# Editing a minibinder against ribosomal-protein-alanine N-acetyltransferase

The target is ribosomal-protein-alanine N-acetyltransferase from the FCB group of bacteria.

Target sequence: MAVEAQIQPLAPTPQSLRQLHRIECASFSEPWTMAEFDFLASDERSVQIGLWFREHLAGYAMALVEGQDCHLINLAIETPYRKQGWAKRLVHTLLELAANRGGRRCHLEVRSSNDAAIQLYTSLGFQKAGIRLRYYSKPTEDACVMECILPLQVAAYMDPS

Starting binder, the first parent sequence: MKIEEELKFIFEVDGRLIFVAVDEEGNIKSIFAGKVGGEYNISDELKEKIIKKAKELAKEKLK

All structures and outcomes here are computed predictions, and none has been checked by experiment.

1. True or false: the Ile10→His variant would outperform the parent sequence in binding the target. False, it is predicted to underperform. Ile10, on the binder's first strand, rests against the target's Phe39, Arg45 and Leu64. Histidine keeps Leu64 and hydrogen-bonds to target Arg45 and Glu66, but leaves Phe39, and the backbone of binder Val36 loses its hydrogen bond to target Tyr121. The new polar contacts apparently do not repay these losses.

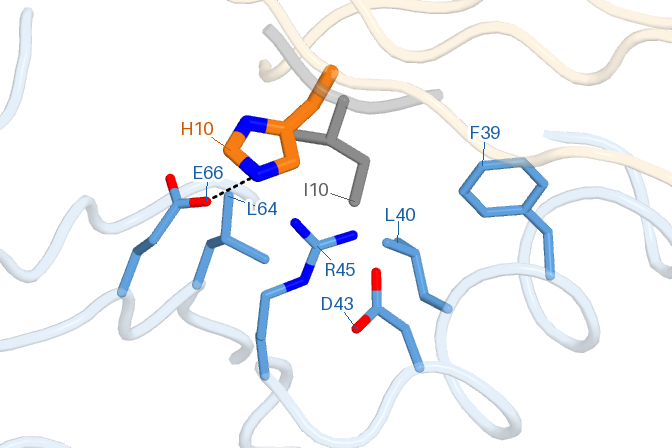
Ile10→His near target Phe39, Arg45, Leu64 and Glu66, with the old side chain gray, the new one orange and target residues blue. Here and below, any dashes link polar atoms that lie close in one sampled model; the discussion ignores those that don't recur across predictions.

2. Does binding survive Phe19→Val + Ala33→Met intact? No, it is predicted to weaken greatly, and the binder cannot be placed reliably. Phe19, on the binder's second strand, lies against the target's hydrophobic Phe39, Leu40, Leu64 and Ile73, while loop residue Ala33 bonds to target Trp32 through its backbone. Valine may be too small for that patch, or methionine may crowd the loop.

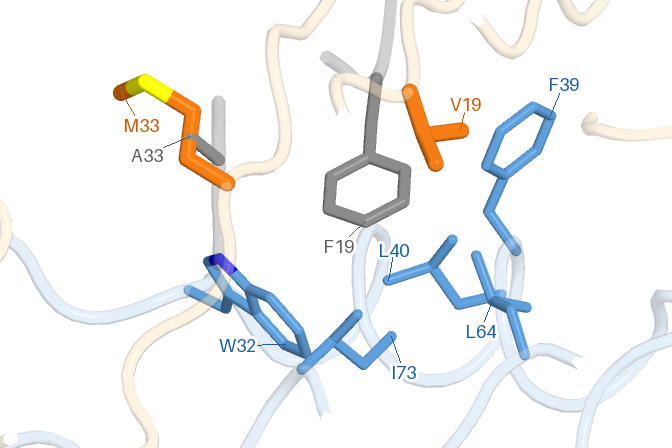
Phe19→Val + Ala33→Met with target Trp32, Phe39, Leu40, Leu64 and Ile73.

3. Would the Ile10→Tyr variant hurt the binder's grip on the target? Yes, it is expected to weaken binding. Tyrosine lies against target Arg45, Leu64 and Glu66 but, like histidine, gives up target Phe39 and the bond from binder Val36 to target Tyr121. The shared losses suggest that isoleucine's branched shape fits here better than a ring.

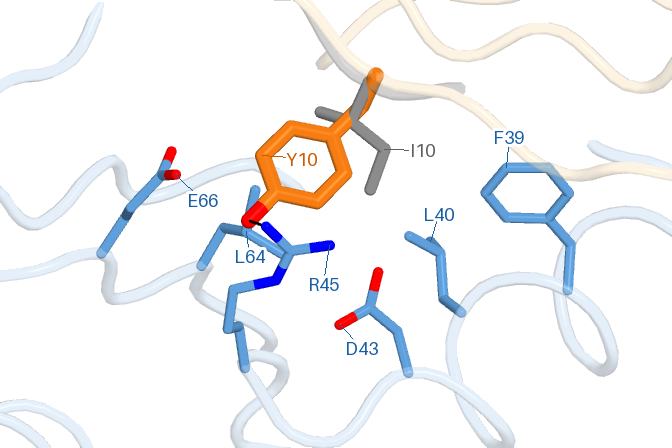
Ile10→Tyr among target Phe39, Arg45, Leu64 and Glu66.

4. Is the Glu39→Leu variant a stronger or weaker binder than the parent sequence? Weaker, by prediction. Glu39, in the binder's loop, hydrogen-bonds to target Ser29 and to the backbone of Ser29 and Glu30. Leucine's side chain cannot, and merely leans on target Glu30 and Lys138. Binder Asn41 gains a backbone bond to target Tyr135, but those to target Tyr121 and Arg111 disappear, so a polar anchor here probably helps position the loop.

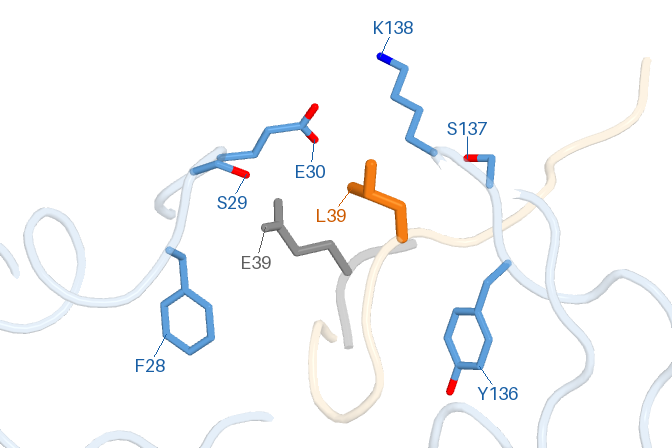
Glu39→Leu beside target Phe28, Ser29, Glu30 and Lys138.

5. True or false: the Phe9→Val + Glu39→Tyr variant would bind better than the parent sequence. False, it is predicted to fall far short, with no trustworthy bound structure. Phe9, on the binder's first strand, only grazes target Phe39, though it may support the binder's own fold. Tyrosine removes the carboxylate that held target Ser29. Either edit could be responsible.

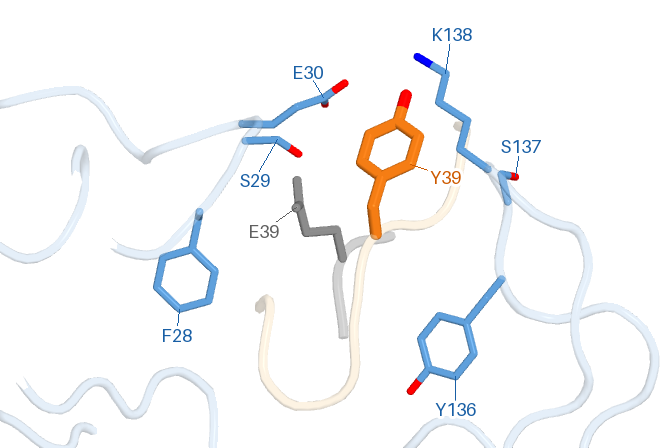
Glu39→Tyr beside target Phe28, Ser29 and Glu30.

6. Does binding come through Phe9→Trp + Phe32→Ile intact? No, predicted binding drops sharply, and the binder's position becomes uncertain. Phe32, on the binder's third strand, spreads across target Trp32, Glu36, Phe39 and Leu40. Isoleucine probably covers less of this largely nonpolar surface, although the bulkier Trp9 could also disturb the binder.

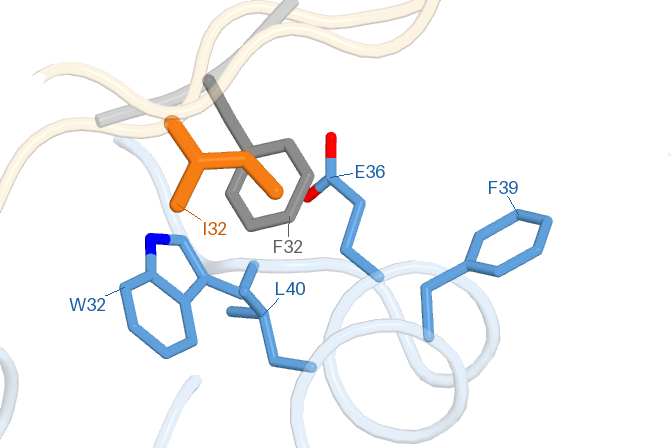
Phe32→Ile against target Trp32, Glu36, Phe39 and Leu40.

7. Would the Gly37→Tyr variant loosen the binder's hold? Yes, modelled binding weakens. Gly37, in the binder's loop, makes backbone-to-backbone hydrogen bonds with target Glu109 and Arg111. Tyrosine only brushes that strand, and binder Val36 loses its bond to target Tyr121. Having no side chain is likely what lets glycine approach so closely.

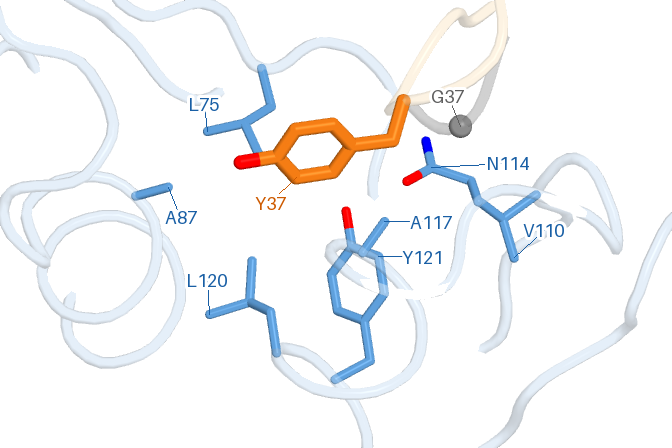
Gly37→Tyr near target Val110, Asn114 and Tyr121.

8. Is the Tyr40→Ala + Asn41→Thr variant a stronger or weaker binder than the parent sequence? Neither, it is predicted to be about on par, and the parent stays. In the binder's loop, Tyr40 rests on target Tyr135 and Asn41 on target Ser137, whereas their replacements hardly reach the target. Those contacts seem to contribute little in this parent.

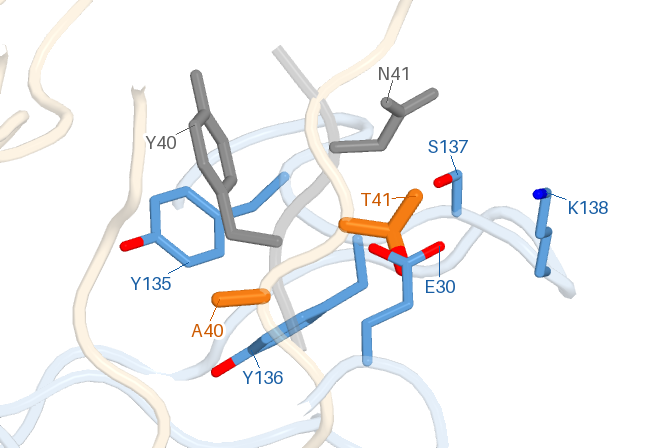
Tyr40→Ala + Asn41→Thr near target Tyr135, Tyr136 and Ser137.

9. True or false: the Ile10→Val + Glu39→Trp variant would outperform the parent sequence. False, it is predicted to bind far worse, and no dependable complex emerges. Valine shortens a side chain that reached target Phe39 and Leu64, while tryptophan puts a large ring where a carboxylate bonded to target Ser29. Both are plausible costs, and they cannot be separated here.

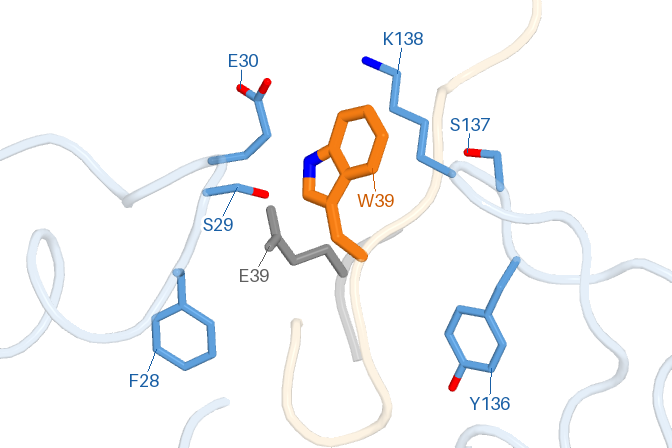
Glu39→Trp beside target Phe28, Ser29 and Glu30.

10. Does binding survive Gly37→Glu intact? No, it is expected to weaken severely, with no credible placement of the binder. Glutamate brings bulk and charge to the spot where the binder's backbone met target Glu109 and Arg111. Together with the tyrosine variant, this suggests that the loop needs glycine's small size or its backbone flexibility.

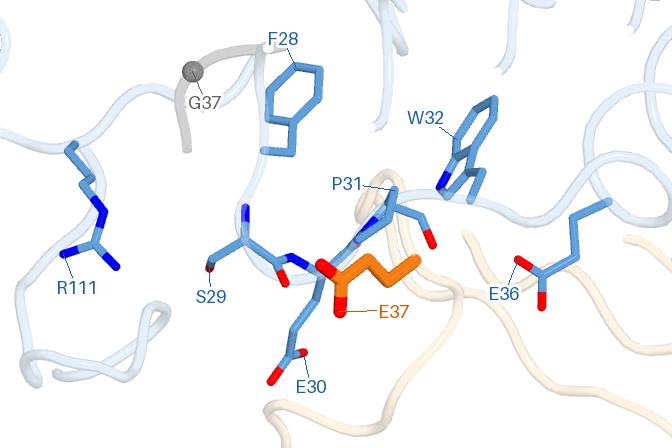
Gly37→Glu laid onto the parent's pose, with target Phe28, Glu30, Trp32 and Arg111.

11. Would the Arg16→Tyr + Lys35→Tyr variant hurt the binder's grip? Yes, the predicted loss is large, and the bound arrangement is unresolved. Arg16, on the binder's second strand, lies against target Tyr135. Binder loop residue Lys35 forms a salt bridge with target Glu24 and fits among target Phe28, Trp32 and Asn74. A rigid ring may not suit that space, but the edit at position 16 could contribute too.

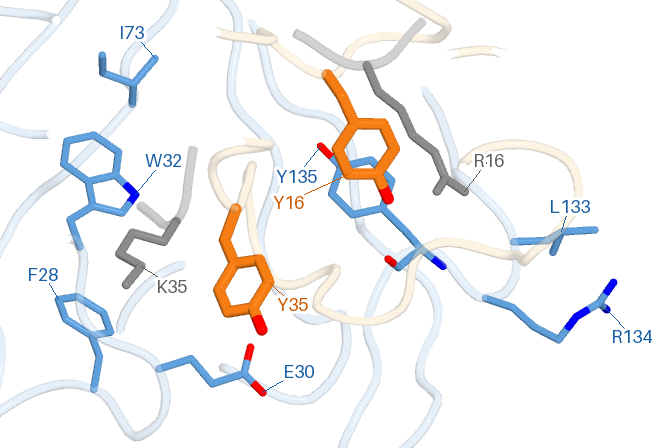
Arg16→Tyr + Lys35→Tyr laid onto the parent's pose, with target Phe28, Trp32, Ile73 and Tyr135.

12. Is the Lys35→Gln variant a stronger or weaker binder than the parent sequence? Stronger, by prediction, and it becomes the new parent. Glutamine trades the salt bridge and a bond to the backbone of target Glu30 for hydrogen bonds to target Glu24 and Asn74. It keeps lysine's packing and its backbone pairing with target Ile73. Binder Tyr40 also settles against target Trp32, and binder Asn41 gains a backbone bond to target Ser137. A neutral amide, which both donates and accepts hydrogen bonds, may be easier than a charge to tuck beside aromatic rings.

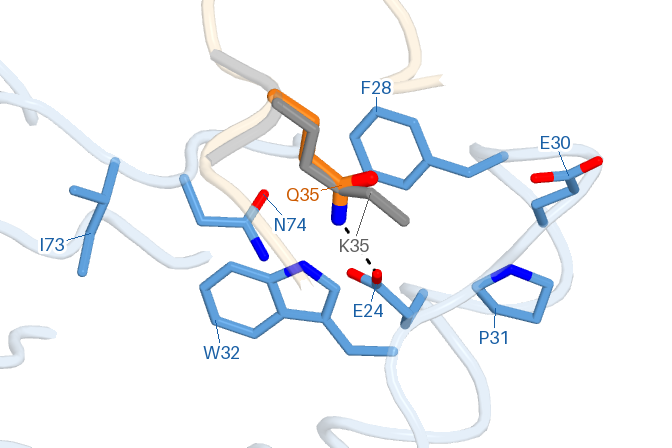
Lys35→Gln among target Glu24, Phe28, Trp32 and Asn74.

13. True or false: the Arg16→Ile + Ser30→Lys variant would outdo the parent sequence, which now carries Gln35. False, predicted binding is far poorer, and no convincing complex forms. Binder Arg16 touches and hydrogen-bonds to target Tyr135, while Ser30, on the binder's third strand, bonds to target Glu36. Isoleucine cannot supply the first bond, and lysine may be too long for the second despite its complementary charge.

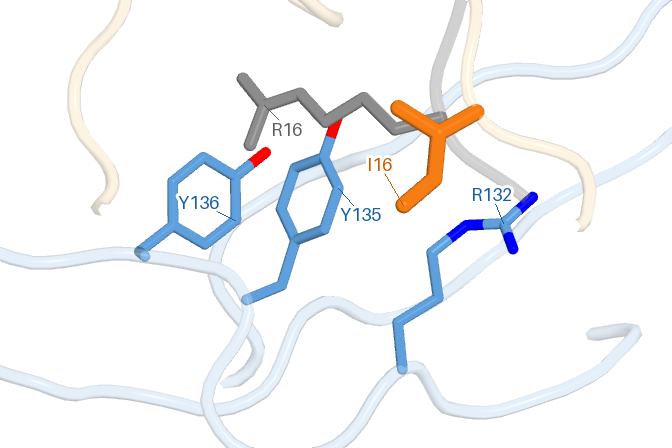
Arg16→Ile near target Arg132, Tyr135 and Tyr136.

14. Does binding remain intact after Phe32→Val + Ala33→Lys? No, it is computed to weaken greatly. Valine still touches target Trp32 and Glu36 but no longer reaches Phe39 or Leu40. Binder Ile10 also leaves target Phe39, and the bonds to target Tyr135 and Glu36 vanish. Lysine gains a salt bridge with target Glu30, and new hydrogen bonds appear along the loop, yet these seem a poor exchange for the hydrophobic packing.

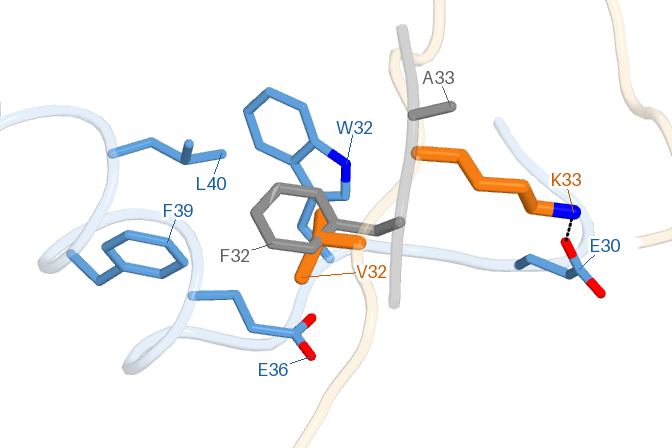
Phe32→Val + Ala33→Lys with target Glu30, Trp32, Phe39 and Leu40.

15. Would the Tyr40→Lys variant hurt the binder's hold on the target? Yes, binding is expected to suffer badly. Lysine swaps tyrosine's contact with target Trp32 for a salt bridge with target Glu36. Binder Ser30 loses its bond to that same glutamate, binder Arg16 its bond to target Tyr135, and binder Gln35 its packing against target Asn74. Since an earlier variant tolerated alanine here, the cost more likely comes from lysine rearranging the interface than from losing the ring.

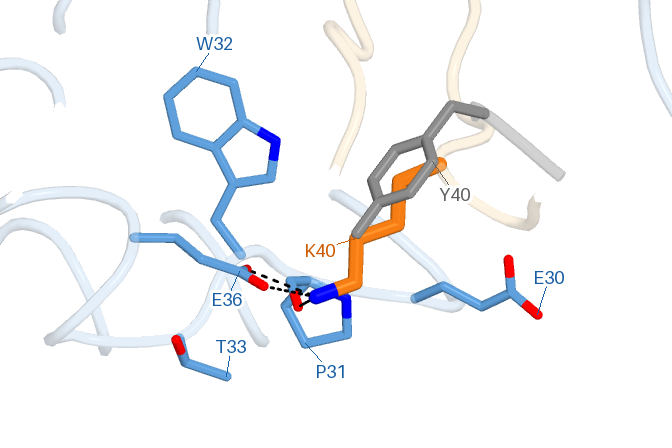
Tyr40→Lys near target Glu30, Trp32 and Glu36.

16. Is the Val36→Ala + Glu39→Asp variant a stronger or weaker binder than the parent sequence? Stronger, as modelled, and both edits join Gln35 in the parent. Alanine keeps valine's contacts with target Leu72, Ile73, Asn74 and Tyr121 and adds a backbone-to-backbone bond with Ile73. Aspartate leaves target Phe28 but still holds Ser29, and its backbone now bonds to target Arg111, which binder Asn41 also reaches. Shorter side chains may seat the loop more closely, though neither edit can be credited alone.

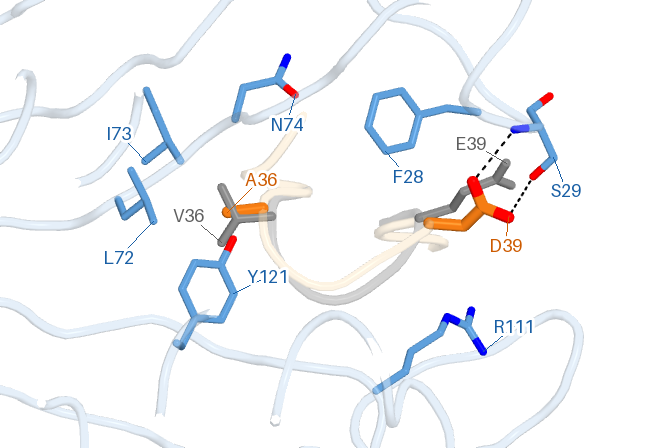
Val36→Ala + Glu39→Asp with target Ser29, Ile73, Arg111 and Tyr121.

17. True or false: the Lys8→Asn + Ala21→Ile variant would outperform the parent sequence. False, it is predicted to bind less well. On the binder's first strand, asparagine stays against target Phe39 but lacks lysine's hydrogen bond to target Ser42. On the second, isoleucine keeps target Phe39 and adds Glu36. Binder Gly37 and Asp39 lose their bonds to target Arg111, and binder Asn41 its bond to target Glu30, so the strand edits may shift how the loop sits.

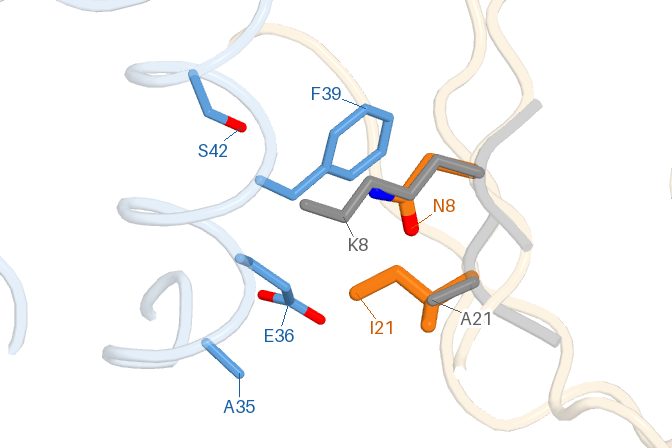
Lys8→Asn + Ala21→Ile near target Glu36, Phe39 and Ser42.

18. Does binding survive Asn41→Tyr + Ile42→Thr intact? No, a large weakening is predicted. Binder Asn41 now hydrogen-bonds to target Glu30, Arg111 and Ser137, and the backbone of its loop neighbour Ile42 also bonds to Ser137. Both replacements merely skim the target. Position 41 tolerated threonine when it had few contacts, so its richer network, tyrosine's bulk or the edit at position 42 may explain the difference.

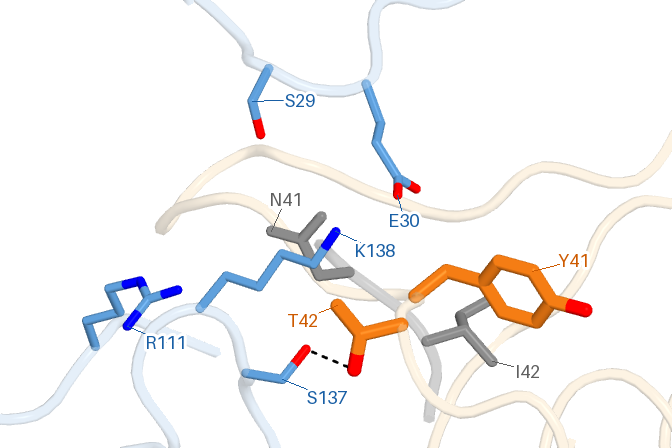
Asn41→Tyr + Ile42→Thr with target Glu30, Arg111, Ser137 and Lys138.

The best design overall is variant 16, which carries Lys35→Gln + Val36→Ala + Glu39→Asp. It is predicted to bind far better than the starting binder, and its interface is modelled with confidence.

Final sequence: MKIEEELKFIFEVDGRLIFVAVDEEGNIKSIFAGQAGGDYNISDELKEKIIKKAKELAKEKLK

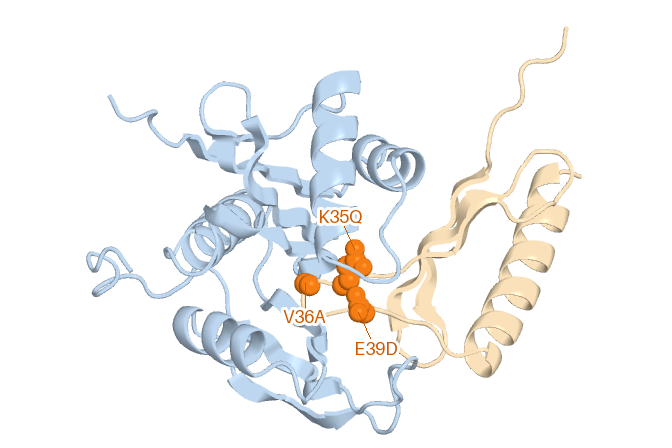
The whole final complex, with the target pale blue, the binder pale orange and the side chains that differ from the start as orange spheres.

On the binder's strands, the predictions favor hydrophobic cover for the target's Trp32, Phe39, Leu40, Leu64 and Ile73, supplied by a branched Ile10 and the aromatic Phe19 and Phe32. Around these, they favor keeping binder Lys8, Arg16 and Ser30 as polar partners facing target Ser42, Tyr135 and Glu36. Apart from position 10, this evidence comes from paired edits.

In the binder's loop, they favor compact residues and hydrogen bonds: a neutral amide at 35 for target Glu24, alanine at 36 beside target Ile73, glycine at 37 against target Arg111, a short carboxylate at 39 for target Ser29, and asparagine at 41 linking target Glu30, Arg111 and Ser137. They disfavor rings at binder positions 10, 35, 39 and 41, replacing Gly37, shrinking the phenylalanines at 19 and 32, and adding salt bridges at the expense of existing packing and hydrogen bonds.